The target was the bacterial toxin YoeB.

Target sequence: MKLPRNVFENPKIIDFLEKRNLLKQYKKSKKKLLSSEVGGLDFKEREPKKSGIYSFRINKQFRVFGFFDEQNDFIISEINNHQN

Starting nanobody, numbered sequentially along its chain: QVQLQESGGGLVQAGGSLRLSCAVSGITFSRLDLYWYRQAPGKQRELVAIIFARGFTYYADSAKGRFTISRDNTKNTVYLQMDNLKPEDTAVYYCNAERGADDYWGQGTQVTVSS

Here is the predicted structure of the unmutated complex.
Amino acid sequence: MKLPRNVFENPKIIDFLEKRNLLKQYKKSKKKLLSSEVGGLDFKEREPKKSGIYSFRINKQFRVFGFFDEQNDFIISEINNHQN
Amino acid sequence: QVQLQESGGGLVQAGGSLRLSCAVSGITFSRLDLYWYRQAPGKQRELVAIIFARGFTYYADSAKGRFTISRDNTKNTVYLQMDNLKPEDTAVYYCNAERGADDYWGQGTQVTVSS
């Protein structure tokens, strides 16, 4: 399983999390991912195969999406409300 | 041993200014994401501002336009400049540092704004 060295956010992502009171839950999931404790995160590459887009869960309703750069850092691109 | 030590709190009249400092030791400072939180009596702890290791900043709505977060990597210190203070800014202010999975907190400094 490919796991990131670091995770990087941008201001738009931070604002989304703060406005919805998700920052604490996000930080908890981020810590789990960076500690290789991926149970409950559902960290996986999204379809189609070899898309390069990965996601992980921050709670029942929200997922974070992103991709790995050349340094194996995970760059967050999107958060959305995804029920599954 | 990682230590975060806040200072610069105190009593100030409304409209005044304070500068909080948080000195960090025991870890490479330049790689830290640095947060200021505050907690008023009877309220939940809330985010005030962030300065990321990569250089960008974020401010909660309550802080925008009045507070400025900055860092000095040569002094291993993060600052919160608070201007035009209001009584509702009265709280214990906490410094928080994050590096990957590691998360560190200071013990807080009291800010009291009198009307």

All structures and outcomes were computed rather than measured, each effect being inferred by comparing predicted interfaces.

## Mutant 1: R54T+A101W

Applied to the starting design, R54T+A101W was predicted to disfavor binding strongly and was dropped. In the binder, Arg54 of CDR2 had rested against target Phe8, and Ala101 of CDR3 against target Leu34. The mutant could not be placed reliably, so its contacts were unknown. Threonine may have been too short, or tryptophan too bulky.

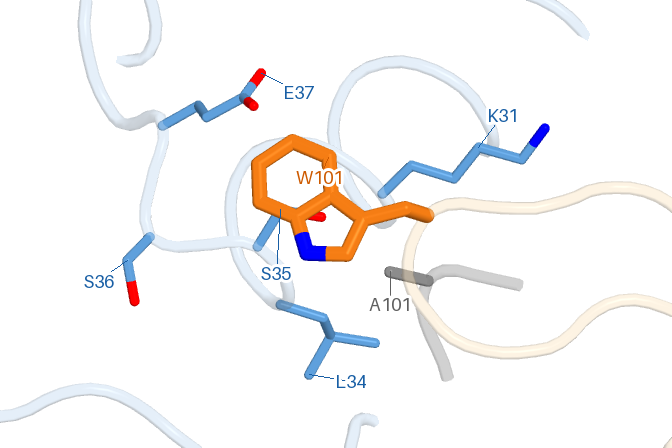
A101W laid onto the earlier pose near target Lys31, Leu34 and Ser35, with the old side chain gray, the new one orange and target residues blue. Here and below, any dashes link polar atoms that lie close in one sampled model; the text goes by what most predictions agree on, which may be fewer bonds.

## Mutant 2: Y35F+I50Y+F56V+E98Y

Incorporating Y35F+I50Y+F56V+E98Y greatly reduced predicted affinity, and the starting design was retained. Binder Tyr35 had lain against target Lys27, Ile50 had grazed target Ile14, and Phe56 had covered target Glu9 to Pro11. Binder Glu98 had formed salt bridges with target Lys27 and Lys30, which a neutral tyrosine cannot replace. No dependable complex emerged to show which change mattered.

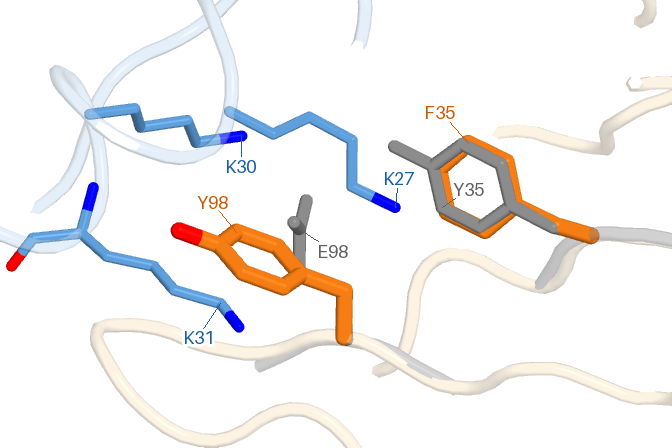
E98Y and Y35F laid onto the earlier pose, with target Lys27, Lys30 and Lys31.

## Mutant 3: Y35W+I50W+F52Q+A53I

Against the starting design, Y35W+I50W+F52Q+A53I won on predicted binding by a large margin, and all four substitutions were carried forward. Trp35 in CDR1 kept the tyrosine's contact with target Lys27 and also reached target Ile14 and Leu23. Where Ile50 had only brushed target Ile14, Trp50 lay across the target's Glu9, Asn10, Pro11 and Ile14. Binder position 52 gave up target Ile14, its glutamine instead meeting target Phe8 and hydrogen bonding to the backbone of Glu9. Ile53 also met target Phe8, whereas alanine had made no lasting contact.

Binder Glu98 settled against target Lys27 but lost its salt bridge with Lys30. The broad indole rings probably covered the target's nonpolar surface more completely, although no single substitution could be credited.

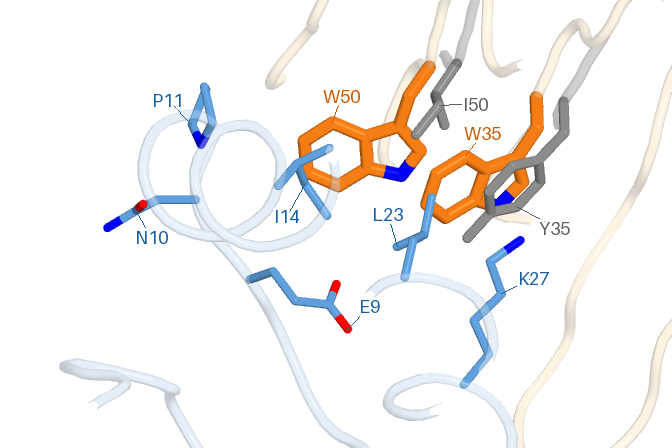
I50W and Y35W with target Glu9, Asn10, Pro11, Ile14, Leu23 and Lys27.

## Mutant 4: T57I+D103E

In the T57I+D103E mutant, predicted recognition of the target improved over the best design so far, and both substitutions were kept. Binder position 57 only skimmed target Pro11, before and after. Asp103 had formed a salt bridge with target Lys31, whereas Glu103 paired with both Lys27 and Lys31, and binder Glu98 regained its bridge to target Lys30. The extra methylene of glutamate plausibly carried the charge further into this lysine cluster, though a contribution from Ile57 could not be excluded.

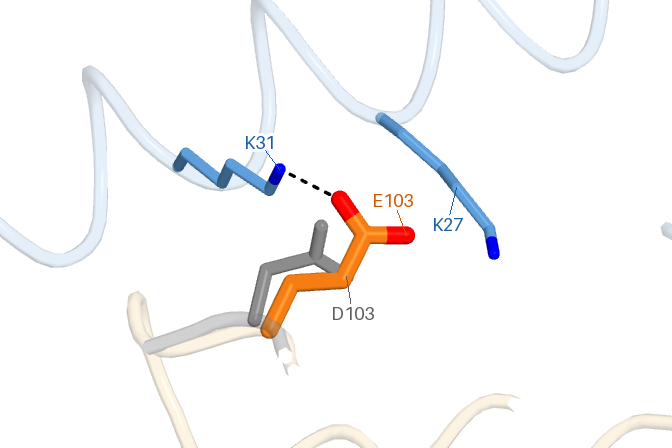
D103E with target Lys27 and Lys31.

## Mutant 5: F56M+A101V+D102G+E103D

Applied to the best design so far, F56M+A101V+D102G+E103D disfavored modelled binding and was set aside. Met56 retained target Pro11 but lost Asn10, and Asp103 still touched target Lys31 but formed neither salt bridge. Val101 added target Ser35 to its contact with Leu34, while binder position 102 had no stable partner in either form. The lost charge pairs probably outweighed the added packing.

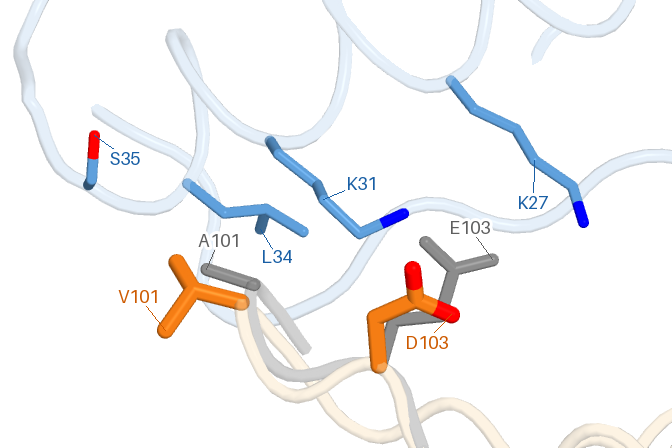
A101V and E103D with target Lys27, Lys31, Leu34 and Ser35.

## Mutant 6: Y58H+G100N

Incorporating Y58H+G100N reduced computed affinity, so neither was kept. Binder Tyr58 had lain along target Pro11, Ile14 and Asp15, hydrogen bonding to the last. The smaller His58 lost Pro11 and bonded to target Glu18 instead. Asn100, like glycine, made only glancing contacts. Elsewhere, binder Ala101 shifted from target Leu34 to Lys31, and binder Gln52 and Glu103 lost their packing against target Phe8 and Lys31, respectively, suggesting a wider loosening.

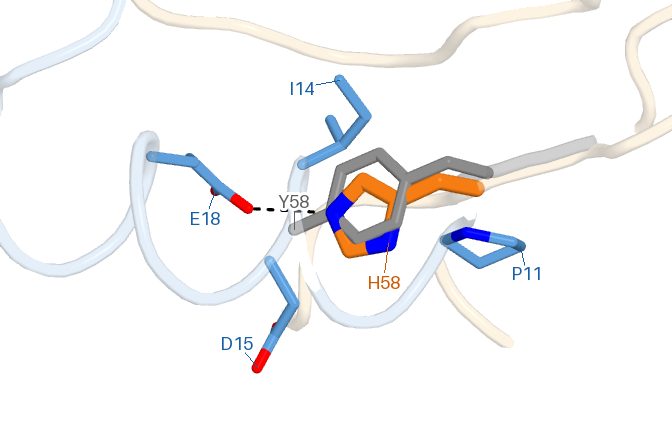
Y58H with target Pro11, Ile14, Asp15 and Glu18.

## Mutant 7: W50K+R54K+E98K+E103Y

Against the best design so far, W50K+R54K+E98K+E103Y lost heavily on predicted binding and was discarded. No trustworthy arrangement of the two proteins was found. The substitutions removed the broad Trp50 ring, the arginine that by now paired with target Asp69, and both glutamates facing the target's lysines. Binder Lys98 would presumably have been repelled by target Lys27 and Lys30.

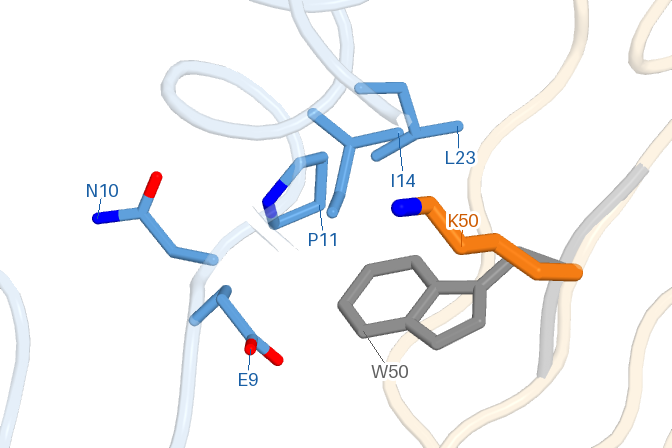
W50K laid onto the earlier pose, with target Glu9, Asn10, Pro11 and Ile14.

## Mutant 8: W35R+Y58H+G100Y+E103Q

In the W35R+Y58H+G100Y+E103Q mutant, predicted recognition was far poorer than in the best design so far, which was retained. Its position on the target remained unresolved. Arg35 would have brought charge to target Ile14, Leu23 and Lys27, where tryptophan had fitted, and Gln103 could not form salt bridges. Replacing binder Tyr58, or enlarging Gly100 near target Asn6 and Leu34, may have added to the cost.

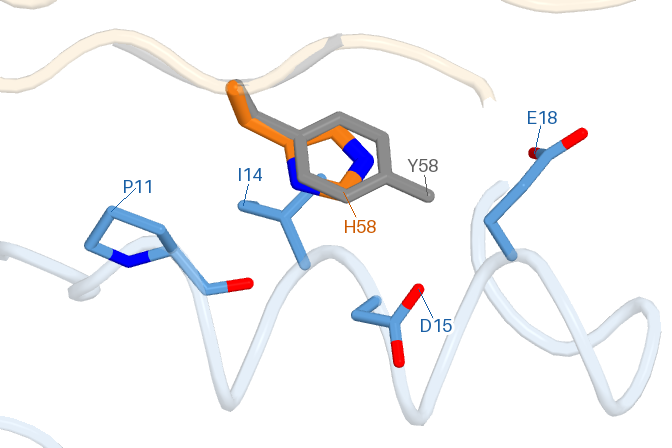
Y58H laid onto the earlier pose, with target Pro11, Ile14, Asp15 and Glu18.

## Mutant 9: W35Y+Q52F+A101V+E103D

Applied to the best design so far, W35Y+Q52F+A101V+E103D strongly disfavored predicted binding and was not adopted. Apart from A101V, beside target Leu34, these substitutions restored starting residues, yet no credible complex resulted. The reach of binder Trp35 and Glu103, and the hydrogen bond from Gln52 to the target backbone, may have been needed to support the remodelled CDR2.

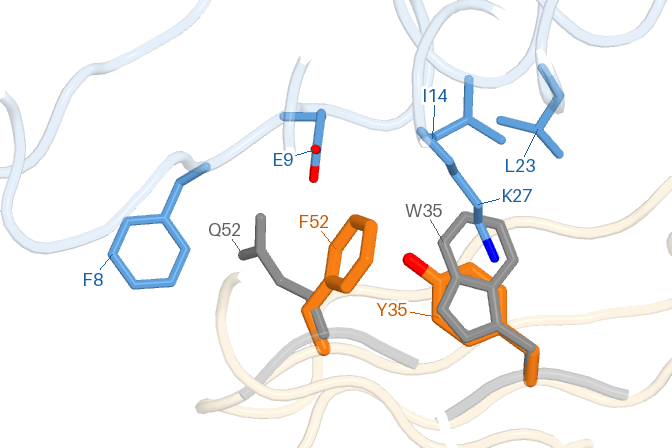
W35Y and Q52F laid onto the earlier pose, with target Phe8, Glu9, Ile14, Leu23 and Lys27.

## Mutant 10: R54V+F56N

Incorporating R54V+F56N lowered expected affinity, and the pair was dropped. Binder Arg54 had both leaned on target Phe8 and paired with Asp69, but Val54 hardly reached the ring and had no charge to offer. Asn56 kept target Pro11 and lost Asn10. Both replacements appeared too short to maintain this part of the interface.

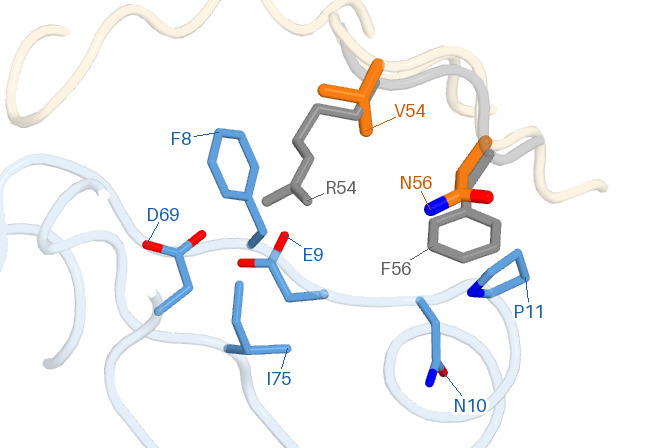
F56N and R54V with target Phe8, Asn10, Pro11 and Asp69.

## Mutant 11: W50F+F56L+N96L+E98H

Against the best design so far, W50F+F56L+N96L+E98H lost by a wide margin on computed binding and was rejected. Its placement was too uncertain for contacts to be assigned. Phe50 and Leu56 offered less surface to the region around target Pro11. Leu96 could not reproduce the hydrogen bond from Asn96 to target Lys27, and His98 lacked the negative charge for Lys27 and Lys30, so both regions probably suffered.

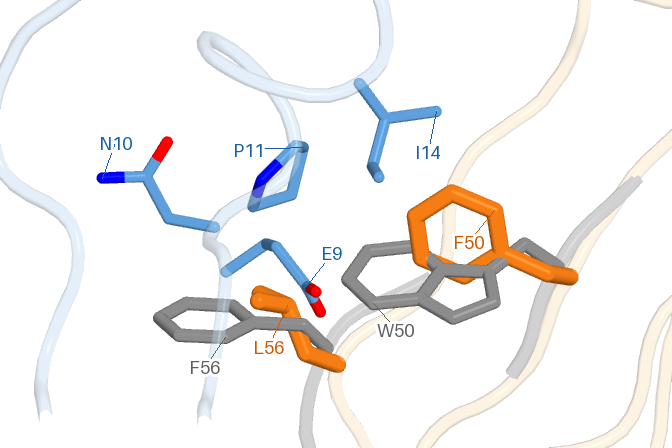
W50F and F56L laid onto the earlier pose, with target Glu9, Asn10, Pro11 and Ile14.

## Mutant 12: Q52R+Y58E

In the Q52R+Y58E mutant, modelled recognition was much poorer than in the best design so far, and neither substitution was kept. No reliable binding mode was obtained. Glu58 would have replaced an aromatic hydrogen bond donor with a negative charge near target Asp15 and Glu18. Arg52 may also have been unable to reproduce the glutamine's fit against target Phe8 and the Glu9 backbone.

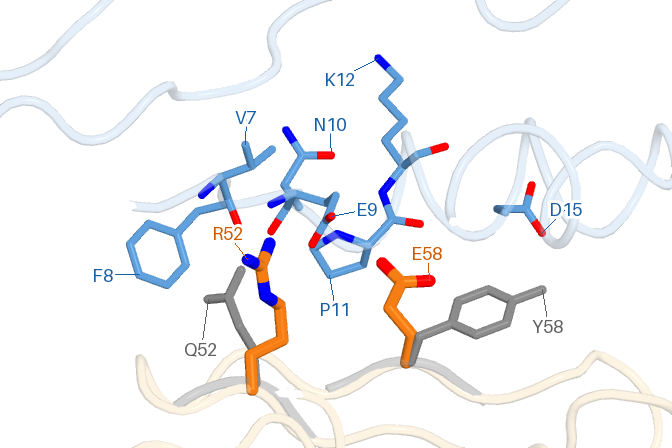
Y58E and Q52R laid onto the earlier pose, with target Phe8, Glu9, Pro11 and Asp15.

## Mutant 13: W35D+R54I

Applied to the best design so far, W35D+R54I was expected to disfavor binding greatly and was abandoned. Asp35 lost target Ile14 and Leu23 and scarcely met Lys27, despite its complementary charge. Ile54 stayed against target Phe8 but had no bridge to Asp69. Binder Trp50 left target Asn10 and Pro11 and picked up Lys27, while binder Asp33 and Phe56 gained target Phe8 and Glu9, respectively. The interface seemed to have rearranged around the space vacated by Trp35.

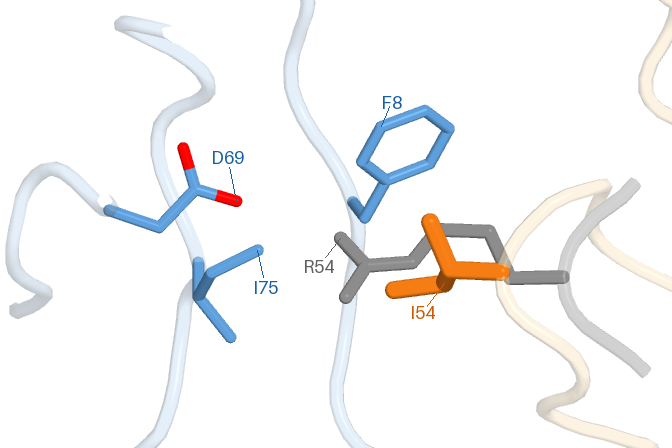
R54I with target Phe8, Asp69 and Ile75.

## Mutant 14: R54P+Y58F

Incorporating R54P+Y58F sharply reduced predicted affinity, leaving the best design so far unchanged. The complex could not be modelled with confidence. Phe58 lacked the hydroxyl needed to bond with target Asp15, while Pro54 could not pair with target Asp69 and may have distorted CDR2. These costs could not be separated.

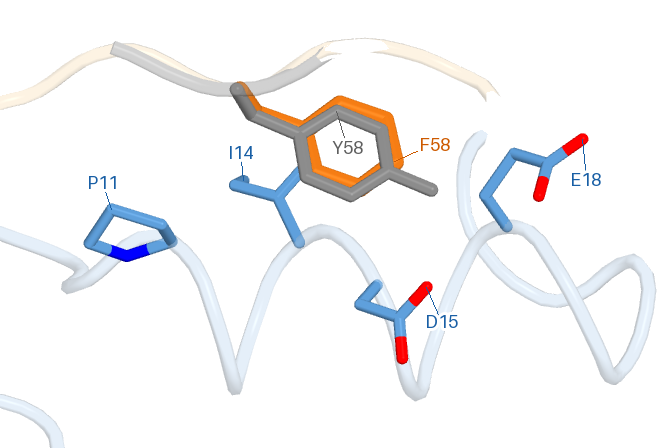
Y58F with target Pro11, Ile14, Asp15 and Glu18.

## Mutant 15: I53P+F56G

Against the best design so far, I53P+F56G lost badly on modelled binding and was discarded. Binder Ile53 had engaged target Phe8, and Phe56 had engaged target Asn10 and Pro11, but neither replacement held a stable contact. Binder Trp50 and Gln52 also lost their packing against target Glu9 and Phe8, respectively. A rigid proline and a flexible glycine may have altered the loop's shape as well as removing nonpolar surface.

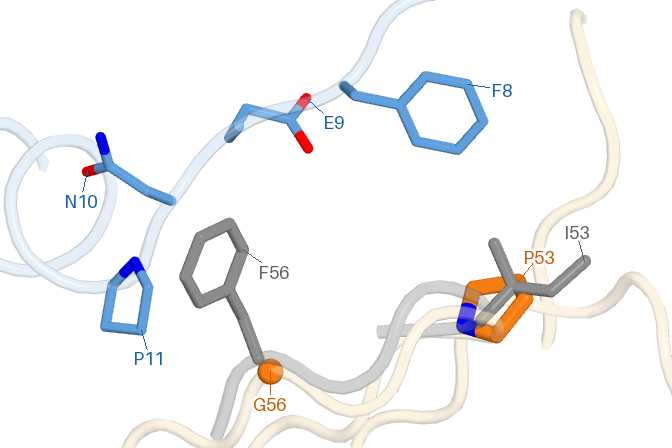
F56G and I53P with target Phe8, Glu9, Asn10 and Pro11.

## Mutant 16: Y58M+A101R

In the Y58M+A101R mutant, computed recognition was poorer than in the best design so far, and the pair was not kept. Met58 preserved the packing against target Pro11, Ile14 and Asp15, but not the hydrogen bond. Arg101 left target Leu34 for Lys31 and Ser35, and binder Glu98 lost its salt bridge with target Lys27. An added positive charge beside the lysines may have disturbed their pairing.

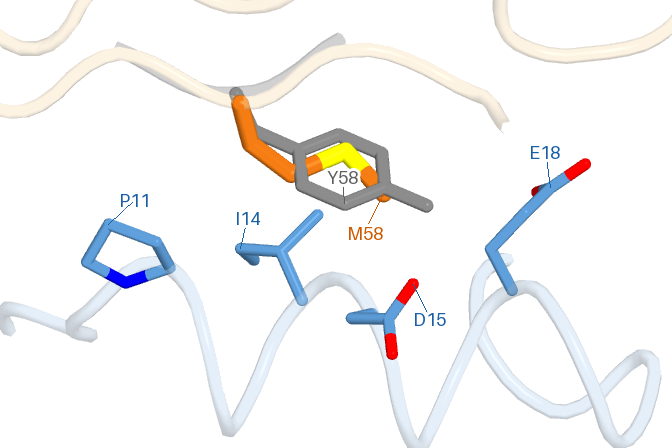
Y58M with target Pro11, Ile14, Asp15 and Glu18.

## Mutant 17: Q52F+E103D

Applied to the best design so far, Q52F+E103D strongly disfavored predicted binding and was rejected. No convincing complex was obtained. The Phe52 side chain could not hydrogen bond to the backbone of target Glu9, and Asp103 had less reach toward the target's lysines. E103D had accompanied a milder loss in mutant 5, which pointed tentatively to Phe52. Although accommodated in the starting design, it may have competed with binder Trp50 for room at target Ile14.

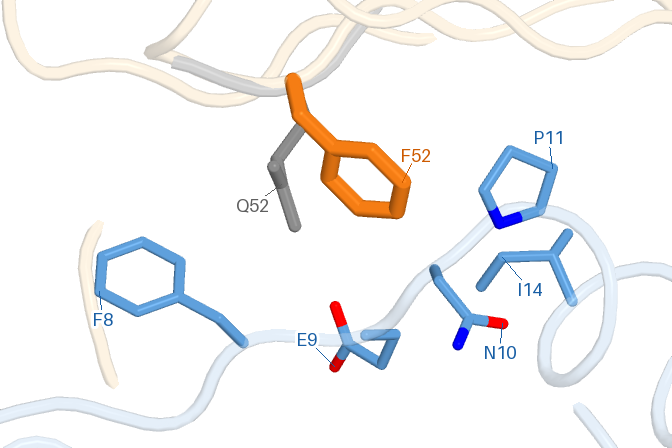
Q52F laid onto the earlier pose, with target Phe8, Glu9 and Ile14.

## The resulting design and the target's preferences

The best design overall was mutant 4, carrying Y35W+I50W+F52Q+A53I+T57I+D103E. It was predicted to bind far better than the starting nanobody, with moderate confidence in its interface.

Final sequence: QVQLQESGGGLVQAGGSLRLSCAVSGITFSRLDLWWYRQAPGKQRELVAWIQIRGFIYYADSAKGRFTISRDNTKNTVYLQMDNLKPEDTAVYYCNAERGADEYWGQGTQVTVSS

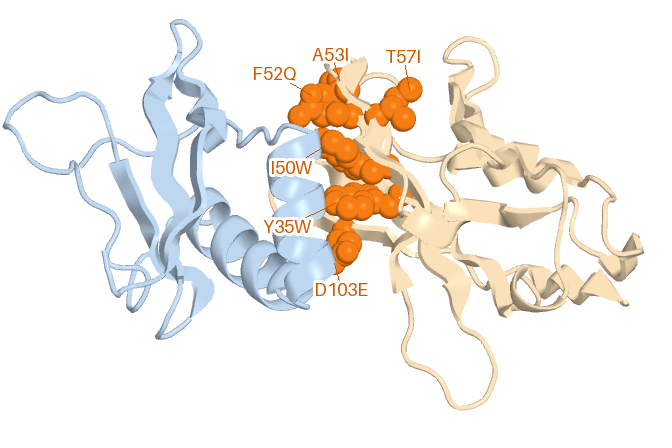
The final complex, with the target pale blue, the binder pale orange and side chains that differ from the start as orange spheres.

The predictions favored broad aromatic side chains over the target's Pro11, Ile14 and Leu23, supplied by binder Trp35, Trp50, Phe56 and Tyr58, the last also hydrogen bonding to target Asp15. Around target Phe8, they favored a backbone hydrogen bond partner at binder position 52 (Gln), a nonpolar side chain at 53 (Ile) and a long cation at 54 (Arg) that reached target Asp69. The target's Lys27, Lys30 and Lys31 were best met by binder glutamates at 98 and 103, supported by hydrogen bonds from Tyr37 and Asn96, with the small Ala101 against target Leu34.

The predictions argued against smaller or charged residues at the aromatic positions, proline or glycine at the CDR2 contacts, and shortened, neutral or positive replacements for the glutamates. Because every mutant combined substitutions, these preferences were better supported as a set than position by position.